# Designing a minibinder against a DUF7660 domain-containing protein

The target was a DUF7660 domain-containing protein from Eubacteriales, and the sequence used may represent a single domain of it. The binder was a minibinder of 94 residues.

Target sequence: MENPVEQINNIANMDDFLNFVVRLAMDSKEHPEEWANTTITDYLGQMASWVDDCSVFDDTVDWEKVDYKTFAKILYMGKIYE

Starting binder: SVPFTKEELELIEKLYRLMPKLMKEVRKIVNGNRDMSKLSEEQLDIIIRALVQASNIVIENPSLLSHEEFVVLQKLIKRAVKVWKEKKAAREAQ

Modelled complex:
């Protein structure tokens, strides 16, 4: 996955989001050495950890109405947050 | 003792150059004390909020940081939040 932050920034609709998720899934298979979290439990745990941390400190996001861009960011942080 | 790593200090200096209004107080706090565990809960709150906002700015303008620098930013946020949580828990246990 060459530039995931740029792809997240460009998500405008459901189709963009679905494409991001598929590419992230393929990235886990093609580049596992780049993943901090390689089990389902660790991946989901770090997604939750990142949301818990950022919901305290990021007033710019409506955590009650998460859009596709924020959802993609959460999924990406499951890869890198540790 | 929870010192800022070399990579984290370099990132803070780069973020100060890119977003000086946002990072001014962060840089002042960090230059005053390089050990996160010695910072107050309030100082850590200032740092974390600025770093989260910097992360949002980089997502909107991804050329500002390399991928490796963005990963360091996320690690710094998590480490700072961990120290903040420990101080909050200690205060609330009093």

The site was largely helical, combining nonpolar target residues (Val5, Phe57, Met77, Ile80) with acidic ones (Asp52, Asp53, Asp58, Asp59, Glu82). The binder met it mainly through helices 3 and 4. Every structure and effect described here was computed, and none was measured.

Each mutant was built on the best design so far, called the reference, and compared with it. Target residues are labelled as such; all others belong to the binder.

## 1. Asp45Met and Val81Phe

Here Asp45Met with Val81Phe was predicted to lower binding sharply. No reliable complex was modelled. In the reference, Asp45 only grazed target Phe57, whereas Val81 in helix 4 rested against target Asp53 and Phe57. A phenyl ring may have been too large for that space.

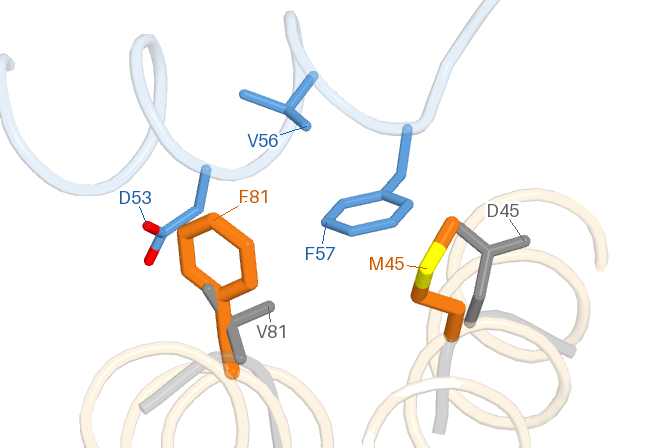
Val81Phe and Asp45Met near target Asp53, Val56 and Phe57, with old side chains gray, new ones orange and target residues blue. The close-ups each come from a single predicted structure, whose polar contacts are dashed; a bond that most other predictions lack is treated as absent in the text.

## 2. Glu60Asn and Val81Tyr

Glu60Asn with Val81Tyr: predicted binding deteriorated greatly versus the reference. Again the binder could not be placed with confidence. Glu60 had made only marginal contact with target Asn9. A second aromatic residue at position 81 strengthened the suspicion of crowding, although neither was tested alone.

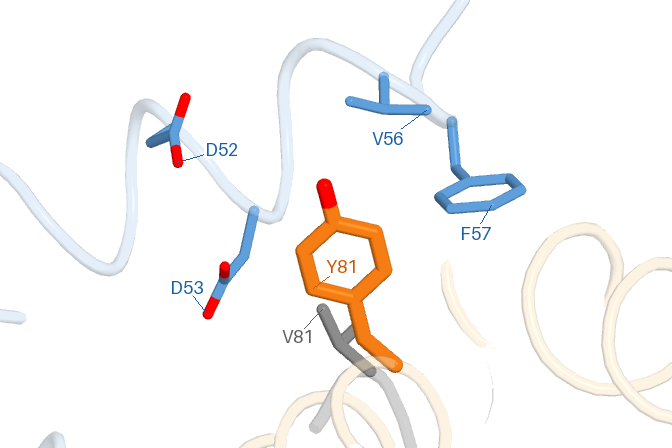
Val81Tyr beside target Asp52, Asp53, Val56 and Phe57.

## 3. Glu60Arg and Lys78Glu

The computed binding call for Glu60Arg with Lys78Glu was a large loss. Lys78 had hydrogen-bonded to target Gln46 and lain against target Tyr81 and Glu82. A carboxylate there might have been repelled by the acidic surroundings, but both replacements reversed a charge, and no dependable pose emerged to distinguish them.

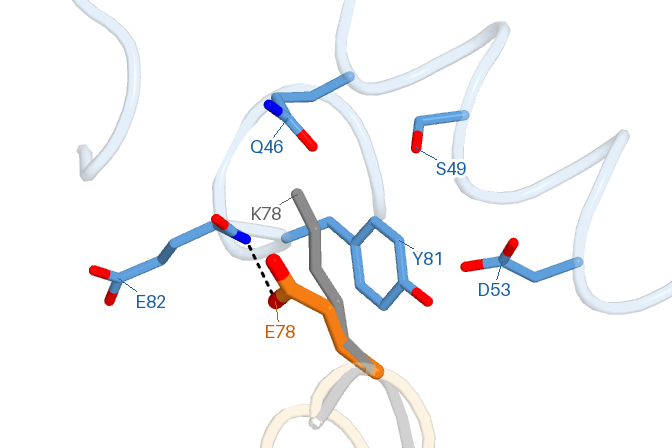
Lys78Glu with target Gln46, Tyr81 and Glu82.

## 4. Glu60Asp and His67Asn

Applied to this binder, Glu60Asp with His67Asn was predicted to be strongly beneficial for binding. Asp60 remained at the fringe of target Asn9. Position 67 in helix 4 gave up a hydrogen bond to target Tyr76 and settled against target Pro4.

Elsewhere, Arg49 gained a hydrogen bond to the backbone of target Val56, Gln53 gained one to target Asp58, and Pro62 reached target Asn9, while Val52 left target Phe57. These scattered changes suggested that the binder had shifted into a better fit. This mutant became the reference.

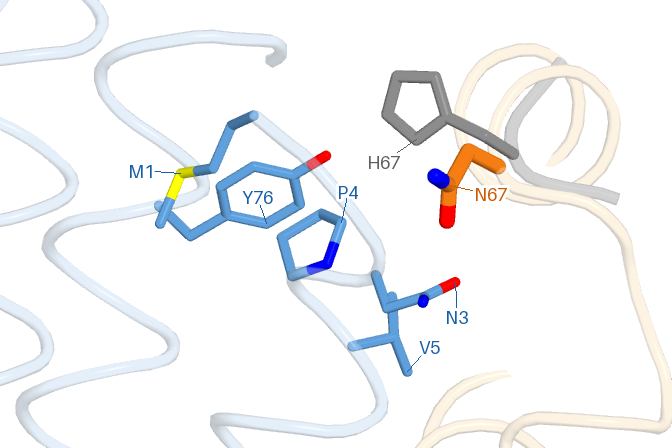
His67Asn with target Pro4, Val5 and Tyr76.

## 5. Asp45Glu, Asp60Asn and Pro62Leu

Here Asp45Glu, Asp60Asn and Pro62Leu together were predicted to weaken binding greatly. Positions 45 and 60 stayed peripheral. Pro62, in the loop between helices 3 and 4, had touched target Val5, Glu6 and Asn9; leucine kept only target Glu6. The recently gained hydrogen bonds of Arg49 and Gln53 also vanished. Proline's rigid ring may have held the loop in a useful shape.

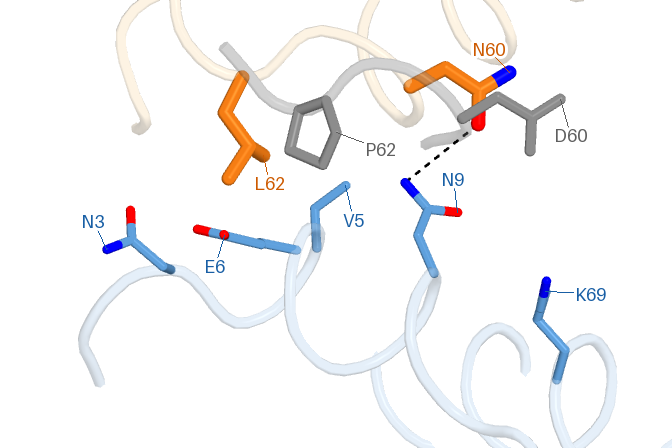
Pro62Leu and Asp60Asn near target Val5, Glu6 and Asn9.

## 6. Gln53Trp, Ile59Met and Phe70Glu

Gln53Trp, Ile59Met and Phe70Glu: predicted binding fell relative to the reference. Trp53 traded a hydrogen bond to target Asp58 for contact with target Thr60. Met59 kept target Val5 and Lys73 and extended to target Tyr76 and Met77. Glu70 hydrogen-bonded to target Tyr76 but lost the phenylalanine's contacts with target Val5 and Met77. Placing a charge on this nonpolar patch was plausibly costly.

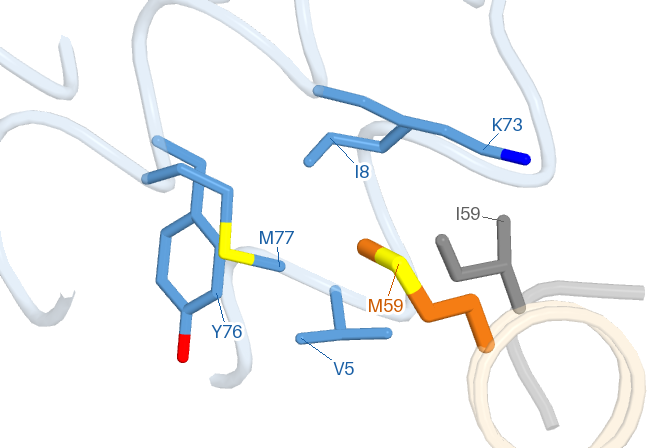
Ile59Met among target Val5, Lys73, Tyr76 and Met77.

## 7. Arg49Lys, Phe70Tyr and Lys85Pro

The computed binding call for Arg49Lys, Phe70Tyr and Lys85Pro was a loss. Tyr70 preserved the ring's contacts. Lys49 still leaned on target Phe57 but lacked arginine's links to target Val56 and Asp59. Pro85 removed the salt bridges to target Asp52 and Asp53 and could also have distorted helix 4. The missing charge pairs offered a likely explanation.

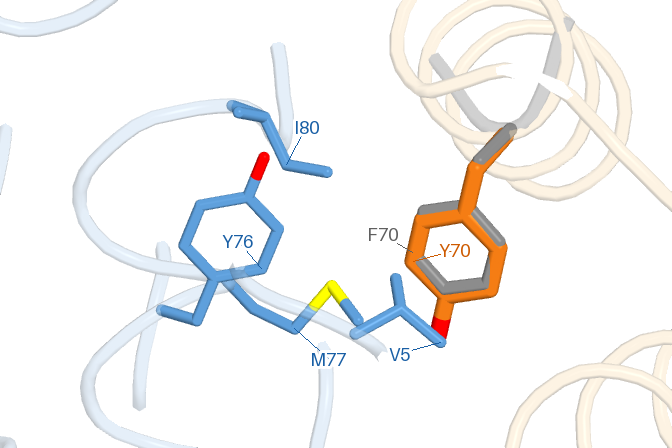
Phe70Tyr against target Val5, Tyr76, Met77 and Ile80.

## 8. Asp45Glu, Ile59Leu and Val71Ile

Applied together, Asp45Glu, Ile59Leu and Val71Ile were predicted to be neutral for binding. Glu45 remained marginal, Leu59 kept target Lys73 but lost target Val5, and Ile71 covered target Ile80 as valine had. Gln74 gained a hydrogen bond to target Trp50, while Arg49 lost its polar links, which were therefore apparently not indispensable. The reference was retained.

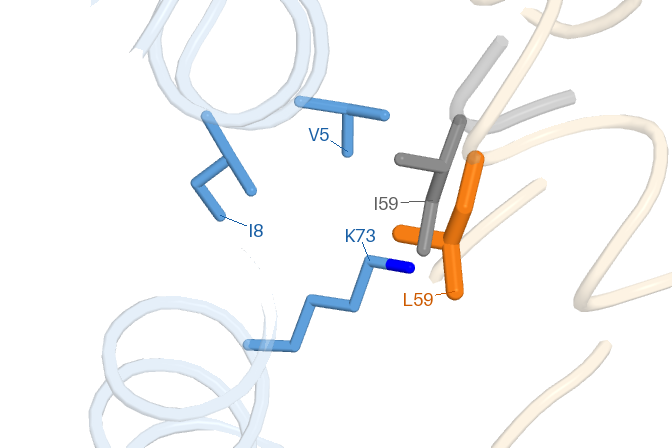
Ile59Leu near target Val5, Ile8 and Lys73.

## 9. Val71Arg and Lys75Arg

Here Val71Arg with Lys75Arg was predicted to raise binding. Val71 had rested on target Ile80; the longer arginine reached the backbone of target Glu34 and hydrogen-bonded to it, despite approaching the like charge of target Lys79. Arg75 maintained the salt bridge to target Glu82, and Asp60 gained one to target Lys69. The added polar contacts may have outweighed packing lost at Pro62 and Asn67. Both replacements were carried forward.

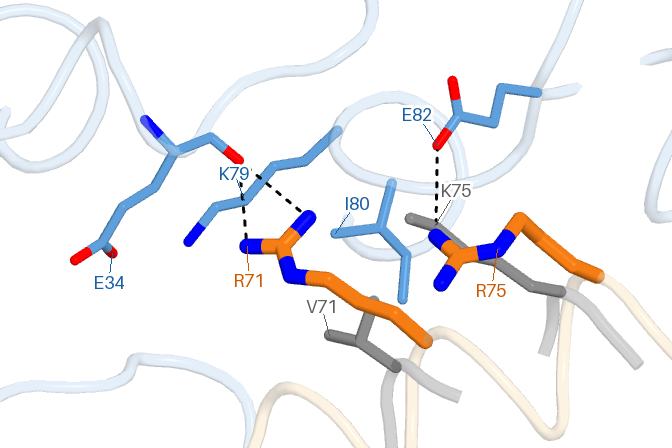
Val71Arg and Lys75Arg with target Glu34, Lys79, Ile80 and Glu82.

## 10. Leu22Glu, Val52Phe and Ala90Arg

Leu22Glu, Val52Phe and Ala90Arg: predicted binding improved over the reference. Positions 22 and 90 had no persistent target contact before or after. Val52 in helix 3 had touched only target Asp58, but phenylalanine spread across target Trp50, Asp53, Cys54, Phe57 and Asp58. Filling this space beside the target's aromatic rings was the likeliest source of the gain, though it was not isolated. Pro62 and Asn67 recovered their packing, and Asp60 lost its salt bridge. All three replacements entered the reference.

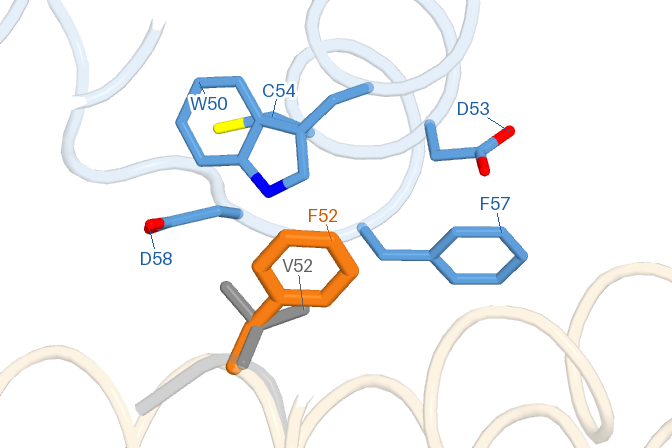
Val52Phe against target Trp50, Asp53, Cys54, Phe57 and Asp58.

## 11. Phe52Lys, Asn56Tyr and Pro62Tyr

The computed binding call for Phe52Lys, Asn56Tyr and Pro62Tyr was a heavy loss. No trustworthy arrangement was found. The mutant had simultaneously removed the ring at position 52, the asparagine bonded to target Asp58, and the loop proline, so any of them could have mattered.

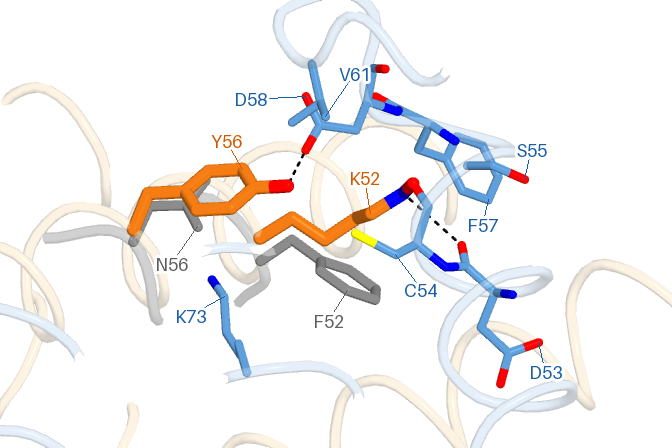
Phe52Lys and Asn56Tyr near target Cys54, Phe57 and Asp58.

## 12. Arg71His, Lys78Ser and Lys85Arg

In this binder, Arg71His, Lys78Ser and Lys85Arg were predicted to leave binding about the same. His71 kept target Ile80 and hydrogen-bonded to target Tyr76 instead of target Glu34. Ser78 retained only target Tyr81, while Arg85 preserved the salt bridges to target Asp52 and Asp53. Lysine thus seemed dispensable at position 78, perhaps helped by a new hydrogen bond from Lys82 to the backbone of target Glu82. The reference stood.

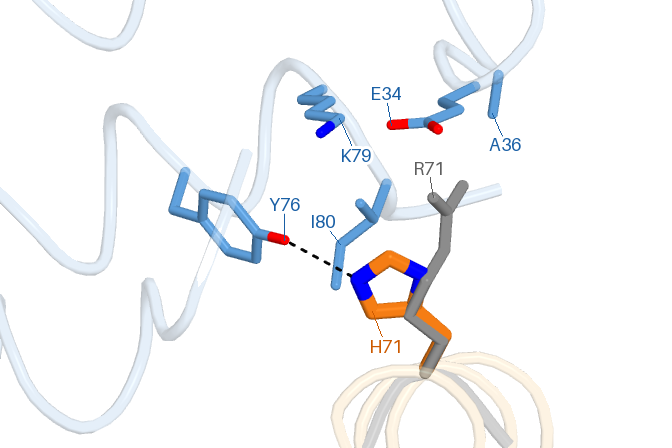
Arg71His with target Glu34, Tyr76 and Ile80.

## 13. Ile59Val, Asn67Thr and Arg75Glu

Here Ile59Val, Asn67Thr and Arg75Glu were predicted to keep binding steady. Val59 touched target Val5 instead of target Lys73, and Thr67 stayed on target Pro4. Glu75 brought a like charge near target Glu82, but Arg71 left target Glu34 to pair with that same target glutamate, possibly compensating. Nothing was carried forward.

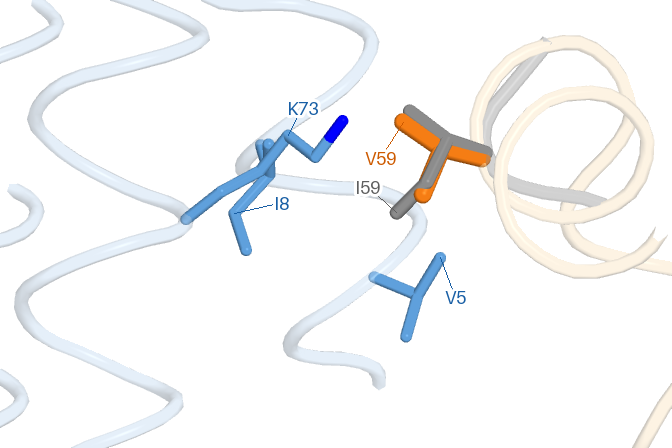
Ile59Val near target Val5, Ile8 and Lys73.

## 14. Asn56Lys, Asp60Asn and Phe70Arg

Asn56Lys, Asp60Asn and Phe70Arg: predicted binding declined against the reference. Lys56 formed a salt bridge with target Asp58 and a hydrogen bond to target Thr60, and Asn60 stayed marginal. Arg70, however, kept only target Val5, abandoning target Tyr76, Met77 and Ile80. As with glutamate, a charged side chain seemed a poor substitute for the ring.

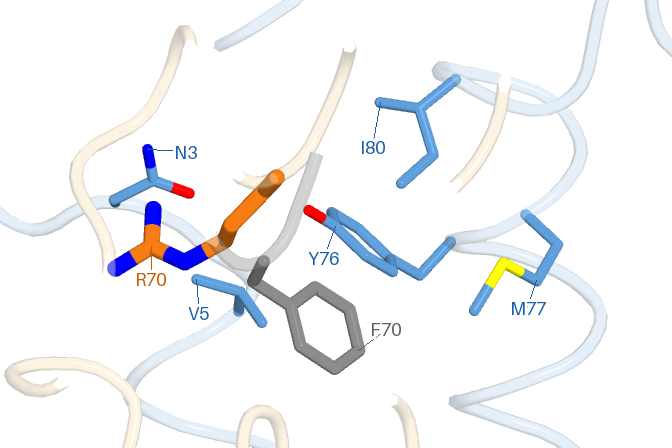
Phe70Arg with target Val5, Tyr76, Met77 and Ile80.

## 15. Asp60Asn, Asn67Asp and Lys78Arg

The computed binding call for Asp60Asn, Asn67Asp and Lys78Arg was essentially no change. Asn60 still only brushed target Asn9, and Asp67 added a hydrogen bond to the backbone of target Asn3. Arg78 exchanged target Gln46 for target Ser49 as its hydrogen-bond partner and formed a salt bridge with target Asp53. Extra polar contacts did not guarantee a gain, perhaps because they displaced interactions with water. The reference was unchanged.

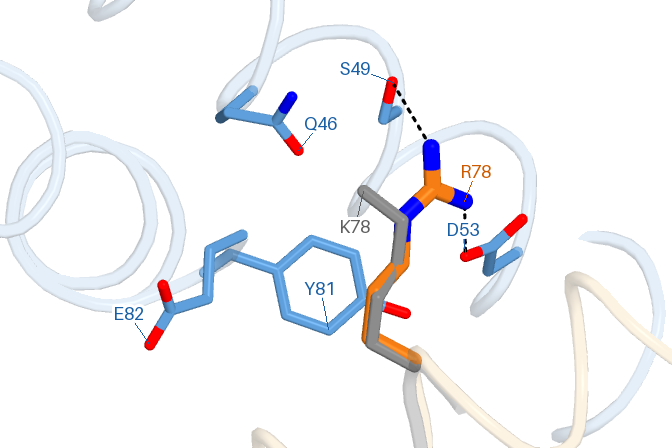
Lys78Arg with target Gln46, Ser49, Asp53 and Glu82.

## 16. Asp45Glu and Arg49Val

Applied to this binder, Asp45Glu with Arg49Val was predicted to be detrimental to binding. Glu45 again hardly met target Phe57. Val49 still touched that ring but could form neither the hydrogen bond to target Val56 nor the salt bridge to target Asp59. Since Asp45Glu had appeared in a neutral mutant, the loss of arginine was the likelier cause.

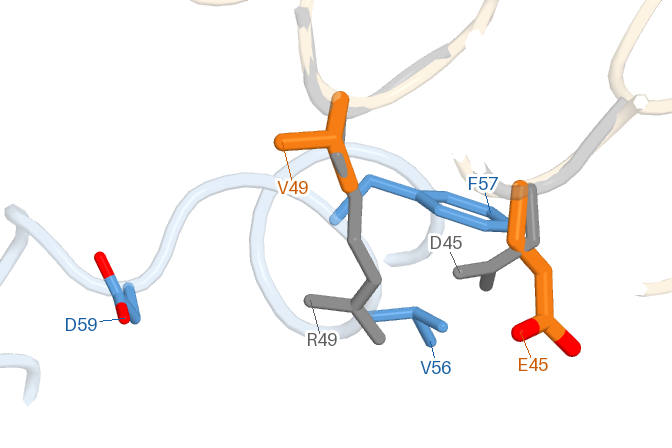
Arg49Val and Asp45Glu near target Val56, Phe57 and Asp59.

## 17. Asn67Trp, Gln74Met and Lys78Trp

Here Asn67Trp, Gln74Met and Lys78Trp were predicted to reduce binding severely. Trp67 lay against target Glu34 rather than target Pro4, while Met74 kept glutamine's contacts with target Met77 and Ile80. Trp78 hydrogen-bonded to the backbone of target Glu82 instead of to target Gln46. Arg71 slipped off target Ile80 and Lys85 lost target Asp52, suggesting that the bulky rings had displaced helix 4.

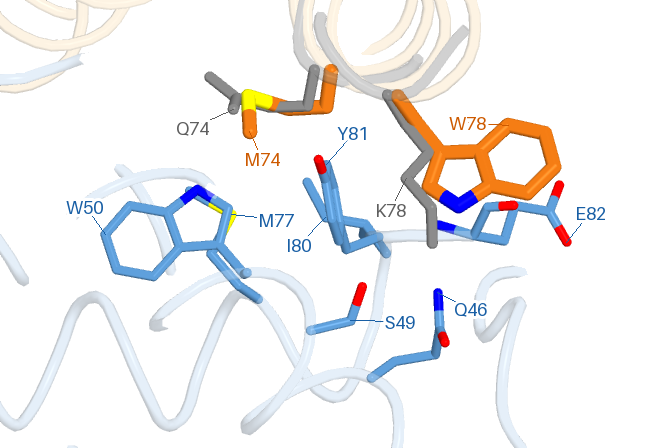
Lys78Trp and Gln74Met with target Gln46, Met77, Ile80, Tyr81 and Glu82.

## 18. Val58Lys and Arg71Lys

Val58Lys with Arg71Lys: predicted binding worsened versus the reference. Lys58 pressed on target Val5, which valine had only skimmed, while Pro62 lost target Val5 and Asn9 and Asn56 lost its bond to target Asp58. Lys71 merely grazed target Glu34 and no longer covered target Ile80. Either crowding near the loop or the reduced contact at position 71 could have been responsible.

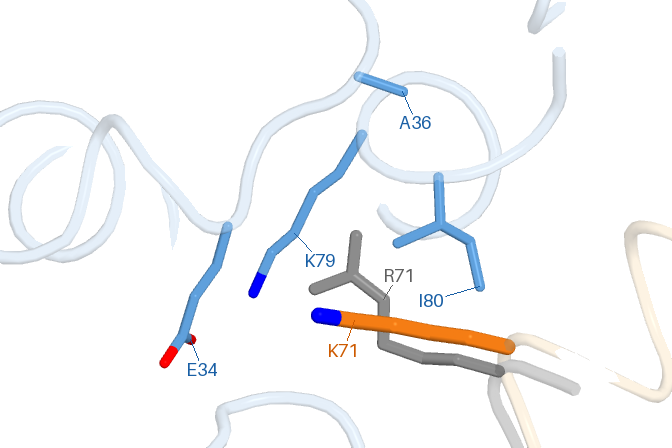
Arg71Lys near target Glu34, Lys79 and Ile80.

## The best design and what the target wants

The best design was mutant 10, carrying Leu22Glu, Val52Phe, Glu60Asp, His67Asn, Val71Arg, Lys75Arg and Ala90Arg. Its interface was modelled with confidence, and its predicted binding was far better than that of the starting binder.

Final binder: SVPFTKEELELIEKLYRLMPKEMKEVRKIVNGNRDMSKLSEEQLDIIIRALFQASNIVIDNPSLLSNEEFRVLQRLIKRAVKVWKEKKARREAQ

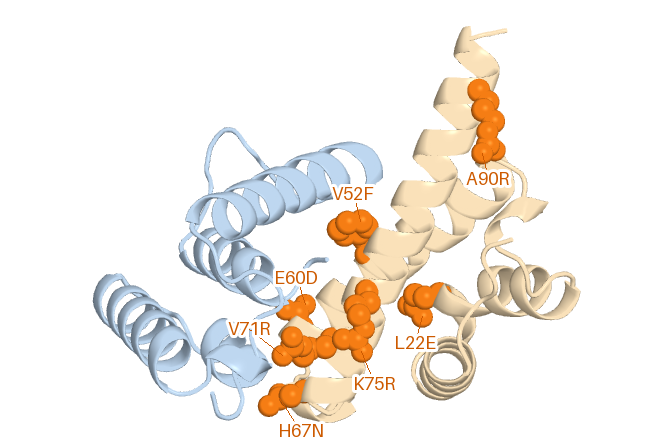
The whole final complex, with the target pale blue, the binder pale orange and side chains that differ from the start as orange spheres.

Because replacements always came in groups, the preferences at single positions remained inferences. The predictions favored two aromatic anchors: Phe52 beside target Trp50 and Phe57, and Phe70 on target Val5, Tyr76, Met77 and Ile80. Ile48, a compact Val81 and Trp84 completed the packing around target Phe57, and Pro62 fitted the start of the target's first helix.

Around these, the predictions favored Arg49 facing target Asp59, Asn56 bonding to target Asp58, and lysine or arginine at position 85 facing target Asp52 and Asp53. Position 71 suited arginine or histidine, which could both cover target Ile80 and make a hydrogen bond. Position 67 accepted small polar residues and position 59 branched aliphatic ones, while positions 75 and 78 allowed some variety.

The changes to avoid, on this computed evidence, were charges at positions 52 and 70, aromatic rings at 81, tryptophan at 67 or 78, glutamate at 78, proline at 85, and the removal of Arg49 or Pro62.